# Fitting a nanobody to an anti-sigma factor antagonist

How does a binder cover a surface where oily groups and charges lie side by side? Burying nonpolar atoms is usually favorable, but pulling a charge out of water is costly unless it finds a partner. The site considered here, on an anti-sigma factor antagonist from Cyanophyceae, poses that problem across helices, loops and a strand.

The target sequence is: MIKVIELSGILDGTQVDAFHQQIGEALETGASVILVDLEKVTFMDSSGLGALASAHKKVRAAGKRLSFCSIGEQVKILFELTSMDQVFEVFPNREAFDQTVLSGAVS

The starting nanobody sequence is: EVQLVESGGGLVQAGGSLGLSCSASGLTVSSYLMGWYRQAPGKQREFVARIAPDGFIEYADTVKGRFTISRDNAKNTVYLQMNSLKPEDTAVYYCSSRRFMEGTYWGQGTLVTVSS

The two are predicted to dock like this:
Amino acid sequence: MIKVIELSGILDGTQVDAFHQQIGEALETGASVILVDLEKVTFMDSSGLGALASAHKKVRAAGKRLSFCSIGEQVKILFELTSMDQVFEVFPNREAFDQTVLSGAVS
Amino acid sequence: EVQLVESGGGLVQAGGSLGLSCSASGLTVSSYLMGWYRQAPGKQREFVARIAPDGFIEYADTVKGRFTISRDNAKNTVYLQMNSLKPEDTAVYYCSSRRFMEGTYWGQGTLVTVSS
Repeated sequence: MIKVIELSGILDGTQVDAFHQQIGEALETGASVILVDLEKVTFMDSSGLGALASAHKKVRAAGKRLSFCSIGEQVKILFELTSMDQVFEVFPNREAFDQTVLSGAVS
Repeated sequence: EVQLVESGGGLVQAGGSLGLSCSASGLTVSSYLMGWYRQAPGKQREFVARIAPDGFIEYADTVKGRFTISRDNAKNTVYLQMNSLKPEDTAVYYCSSRRFMEGTYWGQGTLVTVSS
């Protein structure tokens, strides 16, 4: 089962608790893959990055898969500067994620 | 240009073993998230196994304990050892690769048929 979490605006300390609750709920409902869609995120600070890293550890510890997609330029630079580009699985967009994970036939 | 070439597919009896290879060119397997997917007739392609650049390995629940993914960086090759094969493992097996912010590259596939 795949759960999609859509975040928006500025990903900072004010969104951390809500995001962690969404991750917890996805795991409790039996999600095997969680996709965090960052298309509408315009800026991320260190608290936001910390939330994503904590979620990655938690989902990985549960034996499940966490992926991200559609990051903007500021988020991309932040991931590269902190080496999260080597840790996080990031797709360029939702379609690339769907092509890989769902493997739908041309239908 | 990236090319992934699978080999080792064939016909095998249930309970048997088969080893698949994926030779890569145009990329370095140690720098990419390398994986195996499979597609049975009339079904969607499904995840089987993957190995990350840092060496972290994941398996689908349906193959855990029976299949082993590995890589040989010197040969630029990824392997899938399949043991205790079942008829439901019958599928075309695809090698995959991807990197940060890239889509997935696929091989042509190799057919594995498990007879009862």

All structures and binding changes here come from a computational model of the interface, and none is measured. Residues are numbered sequentially along each chain, without an antibody numbering scheme. Each candidate is built on the running best and compared with it, and its mutations are dropped unless it takes that place.

## Around the target's Glu89

The first candidate puts phenylalanine in place of Leu33, in CDR1, and glutamine in place of Glu58, in CDR2. The predicted result is stronger binding, and this becomes the running best. Leucine touches the target's Glu89, while the larger ring also reaches Phe88. Glutamine settles against the target's Arg65, which glutamate only grazes. Either mutation could account for the gain.

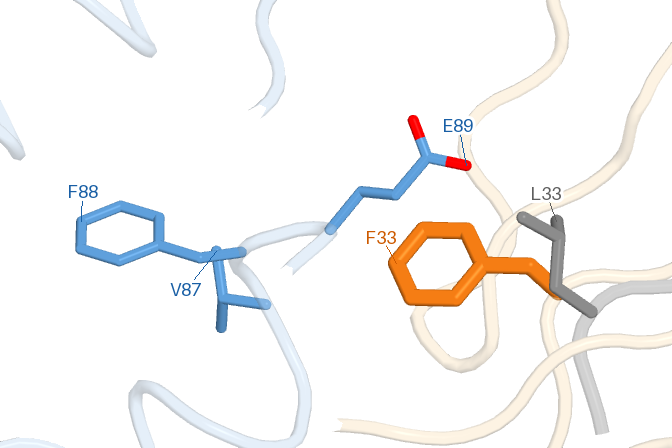
Phenylalanine in place of Leu33 near the target's Val87, Phe88 and Glu89, with the old side chain gray, the new one orange and target residues blue. These views use one predicted model apiece and draw its polar contacts as dashes; a bond that most other predictions lack is treated as absent in the text.

With histidine in place of Arg98, in CDR3, predicted binding goes up sharply, and the mutation is kept. Arginine forms a salt bridge with the target's Glu89, rests on Phe91 and hydrogen-bonds to the Val90 backbone. Histidine gives up the salt bridge, keeps the backbone bond and lies against all three residues. A compact polar ring plausibly fits here better than a long, flexible cation.

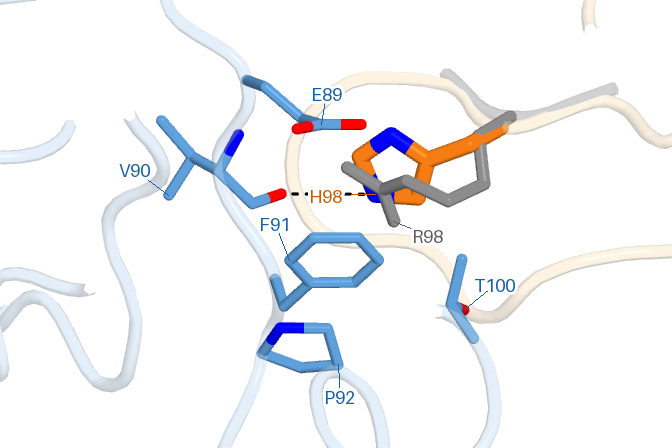
Histidine in place of Arg98, with the target's Glu89, Val90 and Phe91.

## The CDR2 tip and the CDR3 loop

For glycine in place of Pro53 and leucine in place of Phe100, the predicted verdict is greatly reduced binding. The model cannot place this candidate reliably. In the running best, Pro53 only brushes the target's Gln86, whereas Phe100 nestles among the target's Ile71, Lys76, Phe79, Glu80, Asp85 and Val90. Leucine may underfill that pocket, though glycine could also loosen CDR2.

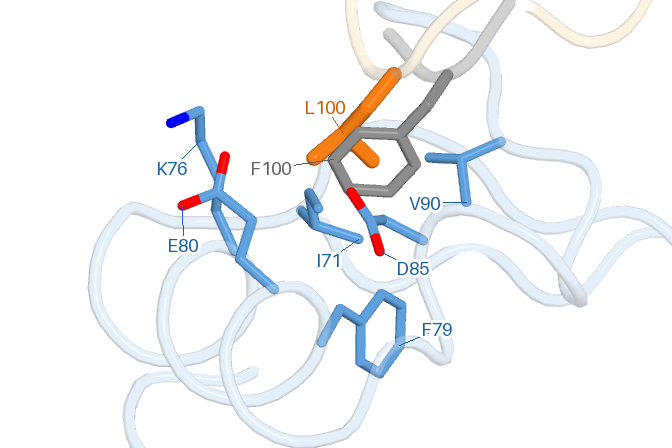
Leucine in place of Phe100, among the target's Ile71, Lys76, Phe79, Glu80, Asp85 and Val90.

According to the prediction, a candidate with phenylalanine in place of Asp54 and threonine in place of Arg99 binds far worse than the running best. No dependable complex emerges. Asp54 had formed a salt bridge with the target's Arg60, while Arg99 hardly met the target's Val90. Losing the charge pair is a reasonable, unproven explanation.

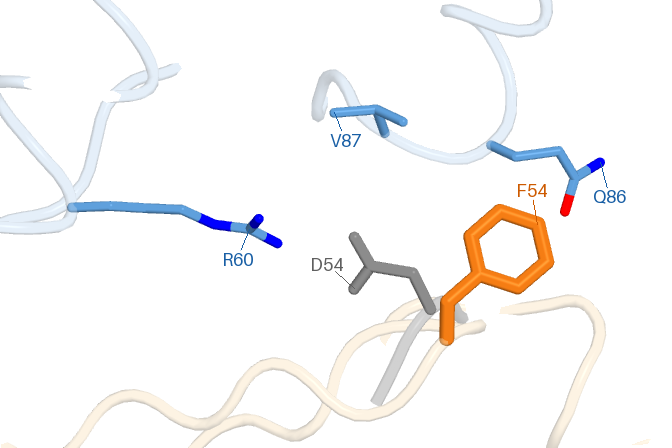
Phenylalanine in place of Asp54, overlaid on the earlier design's pose near the target's Arg60, Gln86 and Val87.

The candidate with tryptophan in place of Ala52 and isoleucine in place of Phe100 should bind much less avidly than the running best. Its position on the target is uncertain. Tryptophan adds considerable bulk where alanine just reaches the target's Arg60, and branched isoleucine cannot reproduce the flat ring in the pocket.

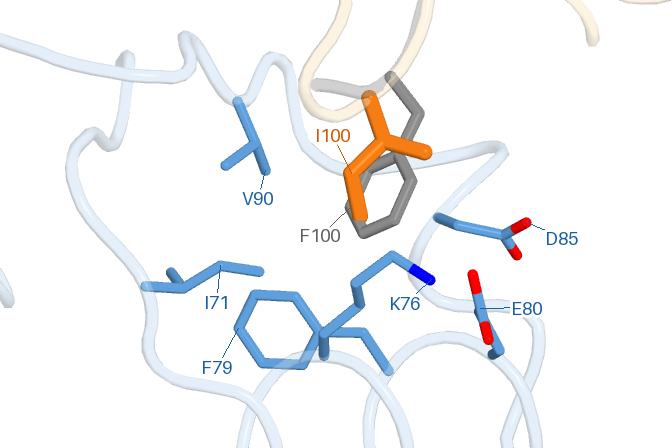
Isoleucine in place of Phe100, with the target's Ile71, Phe79, Val90 and their neighbors.

Glutamate in place of Ala52, again with isoleucine in place of Phe100, looks like a large step backward in the model. An acid might pair with the target's Arg60, but there is no trustworthy structure to inspect. Very different residues at position 52 give the same outcome, which casts suspicion on the shared loss of Phe100.

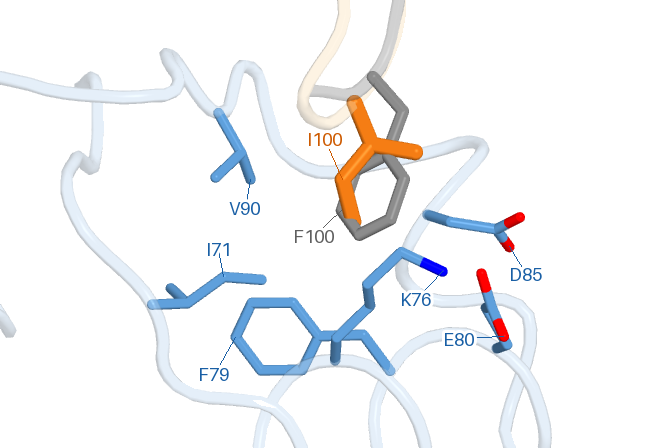
Isoleucine in place of Phe100, shown with the target's Lys76, Phe79, Glu80 and Asp85.

Next the binder receives methionine in place of His98 and proline in place of Gly103. Severe impairment is predicted, with no settled binding arrangement. Methionine cannot make histidine's side-chain hydrogen bonds, and proline restricts the backbone where glycine skims the target's Pro92. Either could disturb CDR3.

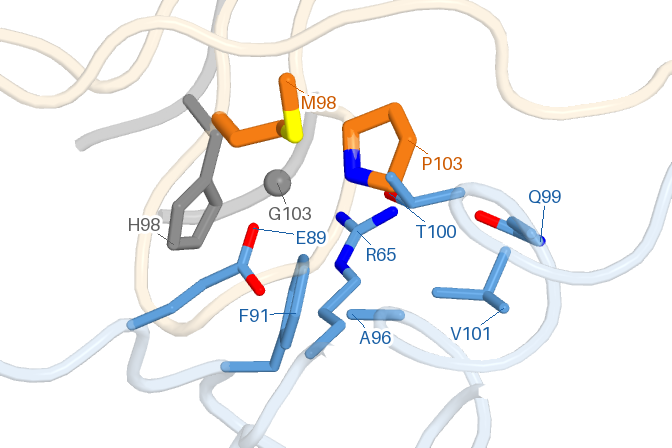
Methionine in place of His98 and proline in place of Gly103, overlaid on the earlier design's pose near the target's Glu89, Phe91 and Thr100.

If threonine goes in place of Tyr59 and phenylalanine in place of Glu102, predicted binding goes down. Binder position 59 has no lasting target contact either way, and position 102 stays at the fringe of the target's Val90, Phe91 and Pro92. However, the binder's His98 loses its packing with Val90, and its Met101 with Pro92, suggesting an indirect shift in CDR3.

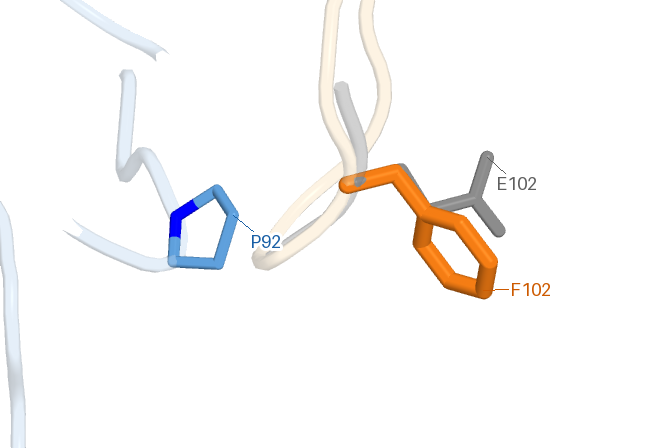
Phenylalanine in place of Glu102, beside the target's Pro92.

## The basic patch around the target's Lys64 and Arg65

The modelled verdict on methionine in place of Pro53 and lysine in place of Gln58 is reduced binding. Methionine makes fuller contact with the target's Gln86. Glutamine had hydrogen-bonded to the backbone of the target's Lys64 and leaned on Arg65, while lysine bonds to the Gly63 backbone and lies along Gly63 and Lys64. Another positive charge may suit this basic patch poorly, but methionine could share the blame.

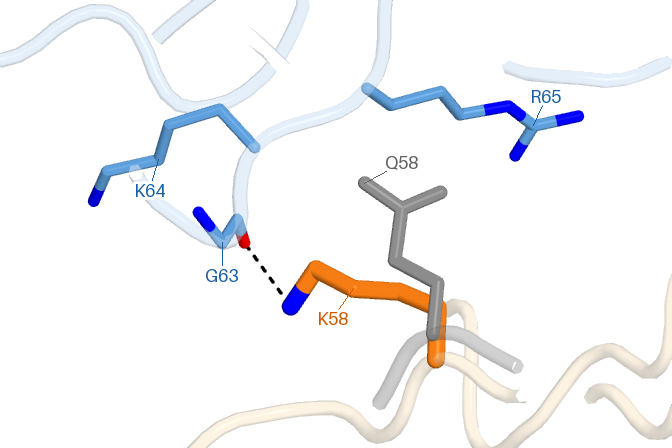
Lysine in place of Gln58, with the target's Gly63, Lys64 and Arg65.

A candidate with phenylalanine in place of Arg50 and isoleucine in place of Pro53 is predicted to bind better, and it becomes the running best. Arg50 pairs with the target's Glu89 but sits near the like charge of Arg65. Phenylalanine lies against both, with neither attraction nor repulsion between charges. Isoleucine meets the target's Gln86, and the binder's Phe56 gains contact with Gly63 and Lys64. The credit cannot be divided.

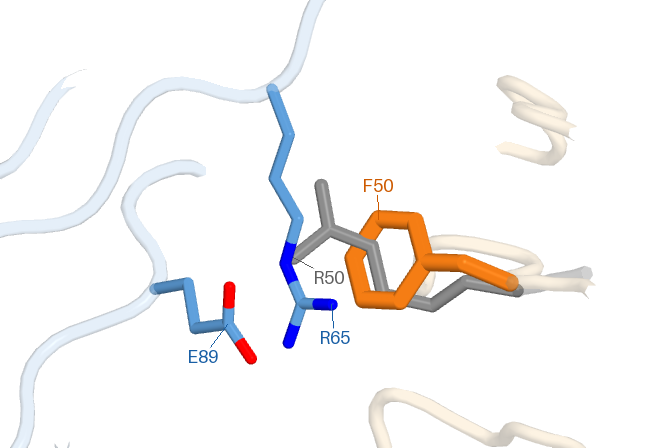
Phenylalanine in place of Arg50, with the target's Arg65 and Glu89.

With glutamate in place of Gln58, restoring the starting residue, the binder should bind far less avidly. Glutamine by now hydrogen-bonds to the backbone of the target's Ser32. Glutamate loses that bond and rests on the target's Lys64 without a salt bridge, while the binder's Phe56 loses touch with Lys64. The amide's ability to donate a hydrogen bond may matter more than an opposite charge nearby.

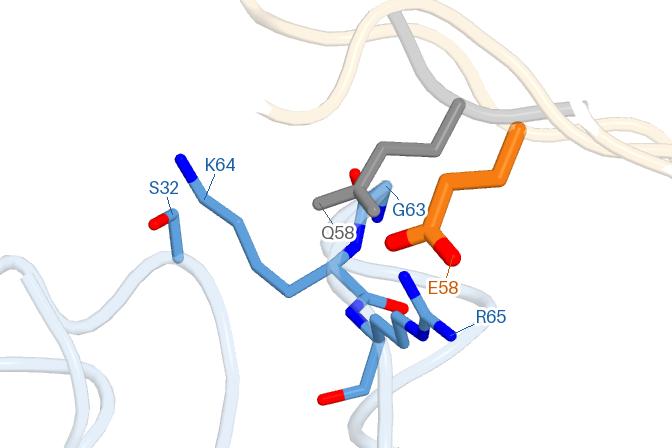
Glutamate in place of Gln58, near the target's Ser32, Gly63, Lys64 and Arg65.

## CDR3 beside the target's Pro92

Aspartate in place of Gly103 looks like an improvement in the model, and it is carried forward. Glycine has no persistent target contact at this stage, and aspartate only grazes the target's Pro92 and Ala96. These contacts do not explain the gain.

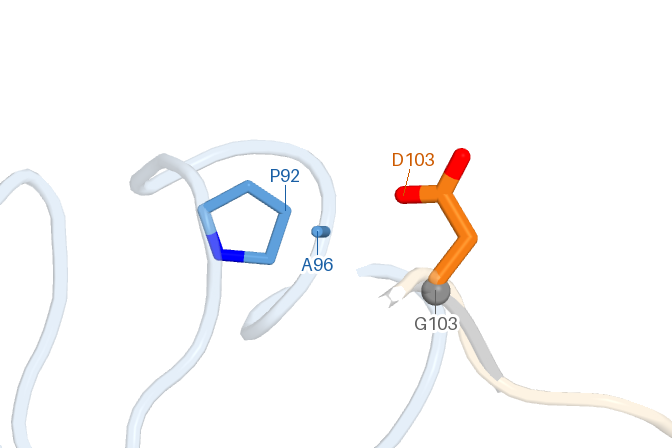
Aspartate in place of Gly103, near the target's Pro92 and Ala96.

The binder then receives tyrosine in place of His98 and serine in place of Phe100. A major impairment is predicted, and the model finds no convincing placement. Histidine had been hydrogen-bonding to the target's Glu89 and the Val90 backbone, a geometry that the longer tyrosine is unlikely to match. Serine would leave the neighboring pocket largely empty. Either loss might suffice.

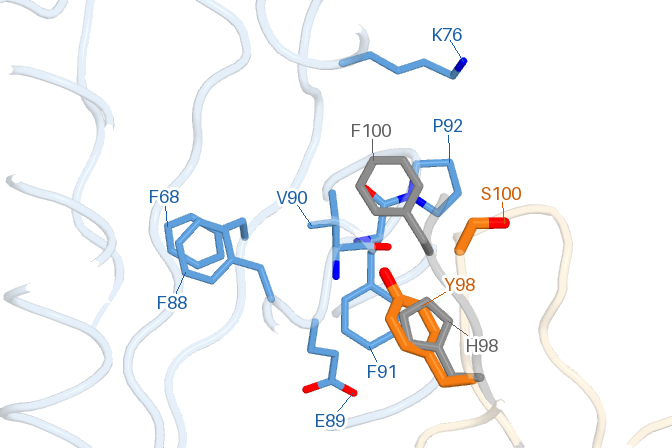
Tyrosine in place of His98 and serine in place of Phe100, overlaid on the earlier design's pose near the target's Lys76, Glu89, Val90 and Phe91.

## Around the target's Arg60 and Phe88

If glutamine goes in place of Phe56, in CDR2, predicted binding falls steeply. The ring spans the target's Arg60, Gly63 and Lys64, whereas glutamine keeps only Arg60, adding a hydrogen bond there. The binder's Asp61 gains a salt bridge with Lys64, but its Phe50 and His98 lose interactions with Glu89, and its Gln58 releases Ser32. The ring seems to help seat the wider interface.

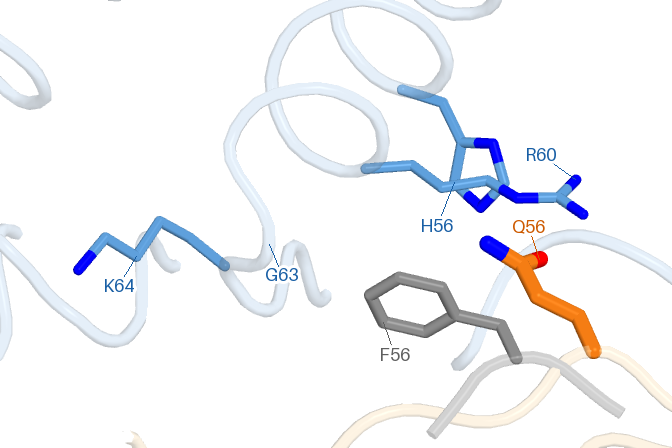
Glutamine in place of Phe56, with the target's His56, Arg60, Gly63 and Lys64.

The computed verdict on aspartate in place of Phe56 and isoleucine in place of Arg99 is much weaker binding. Aspartate forms a salt bridge with the target's Arg60, and position 99 remains marginal. The same interactions with the target's Glu89 and Ser32 disappear as with glutamine, suggesting that a charge pair cannot replace the ring.

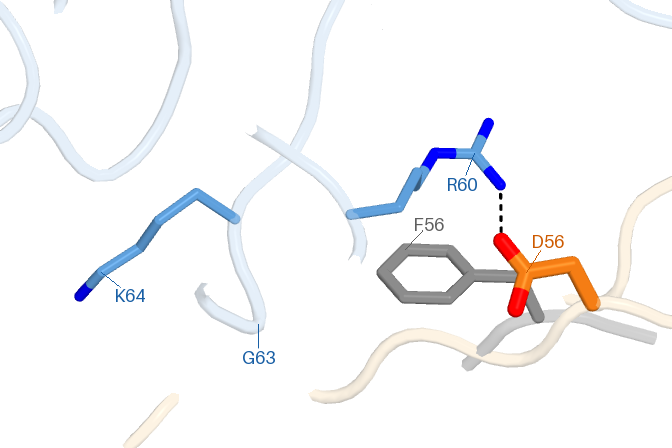
Aspartate in place of Phe56, with the target's Arg60, Gly63 and Lys64.

According to the prediction, methionine in place of Ile53 with tyrosine in place of Phe56 binds worse than the running best. Methionine presses on the target's Gln86, which isoleucine now only skims. Tyrosine hydrogen-bonds to the backbone of the target's Arg60 and Lys64 but packs against Arg60 alone. The smaller loss fits a preference for an aromatic ring, although the second mutation clouds the comparison.

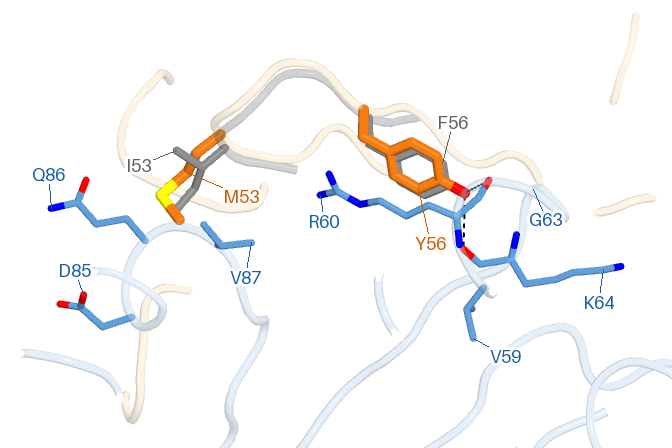
Tyrosine in place of Phe56 and methionine in place of Ile53, near the target's Arg60, Gly63, Lys64 and Gln86.

The candidate with arginine in place of Phe50 and phenylalanine in place of Ala52 should bind more avidly, and it becomes the running best. Arginine recovers its salt bridge with the target's Glu89, along with its proximity to Arg65. The new ring lies against the target's His56 and Arg60, where alanine made scant contact, and the binder's Gln58 returns to the Lys64 backbone. That added packing may drive the gain, but it is not tested alone.

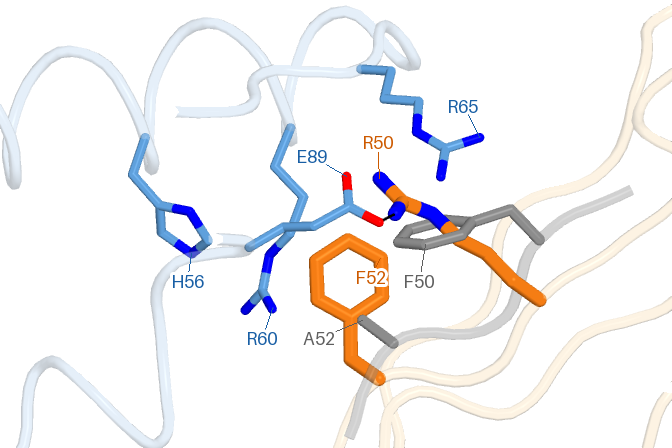
Arginine in place of Phe50 and phenylalanine in place of Ala52, with the target's His56, Arg60, Arg65 and Glu89.

Serine in place of Phe33 looks like a large step backward in the prediction. The ring covers the target's Phe88 and Glu89, while serine makes no stable contact. The binder's Phe52 also slips off Arg60, and its Ile53 off Gln86, so Phe33 probably supports CDR2 as well.

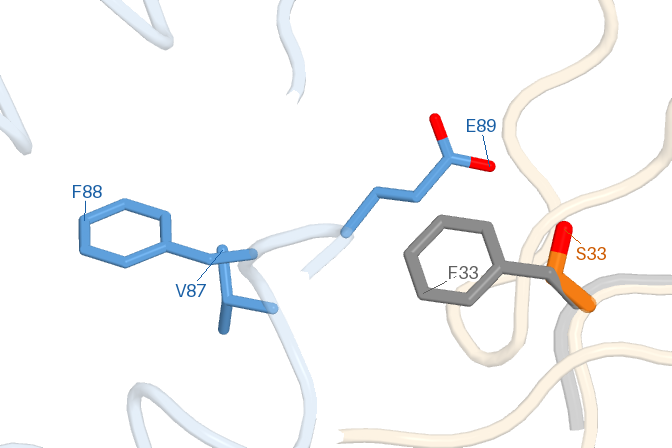
Serine in place of Phe33, near the target's Val87, Phe88 and Glu89.

## The whole interface

The best design overall carries Phe33, Phe52, Ile53, Gln58, His98 and Asp103, with the original Arg50 restored. It is predicted to bind far better than the starting nanobody, and the model is confident about its interface.

Its sequence is: EVQLVESGGGLVQAGGSLGLSCSASGLTVSSYFMGWYRQAPGKQREFVARIFIDGFIQYADTVKGRFTISRDNAKNTVYLQMNSLKPEDTAVYYCSSHRFMEDTYWGQGTLVTVSS

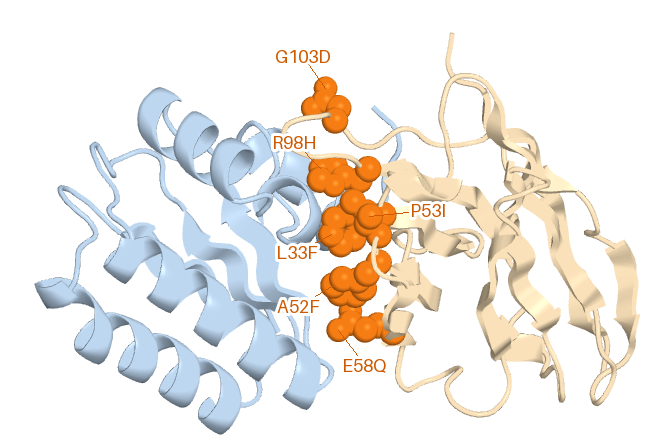
The final complex, with the target pale blue, the binder pale orange and side chains that differ from the start as orange spheres.

The predictions favor aromatic rings at binder position 33, against the target's Phe88 and Glu89, and at 56, against Arg60. Phenylalanine at 52 is favored alongside Arg50, although position 50 also accommodates phenylalanine. They favor histidine at 98 and neutral glutamine at 58, both hydrogen-bonding to the target's backbone, and aspartate at 103 for reasons that remain unclear.

They also support keeping the binder's Phe100 in the pocket by the target's Ile71, Phe79 and Val90, and its Asp54 paired with Arg60, though neither is mutated alone. The binder's Met101, bonded backbone to backbone with the target's Val90, is present throughout but untested.

The predictions argue against shrinking the rings at binder positions 33, 56 and 100, and against charge at 58. On this mixed surface, they generally favor close packing and well-placed backbone hydrogen bonds over trading a ring for a polar contact.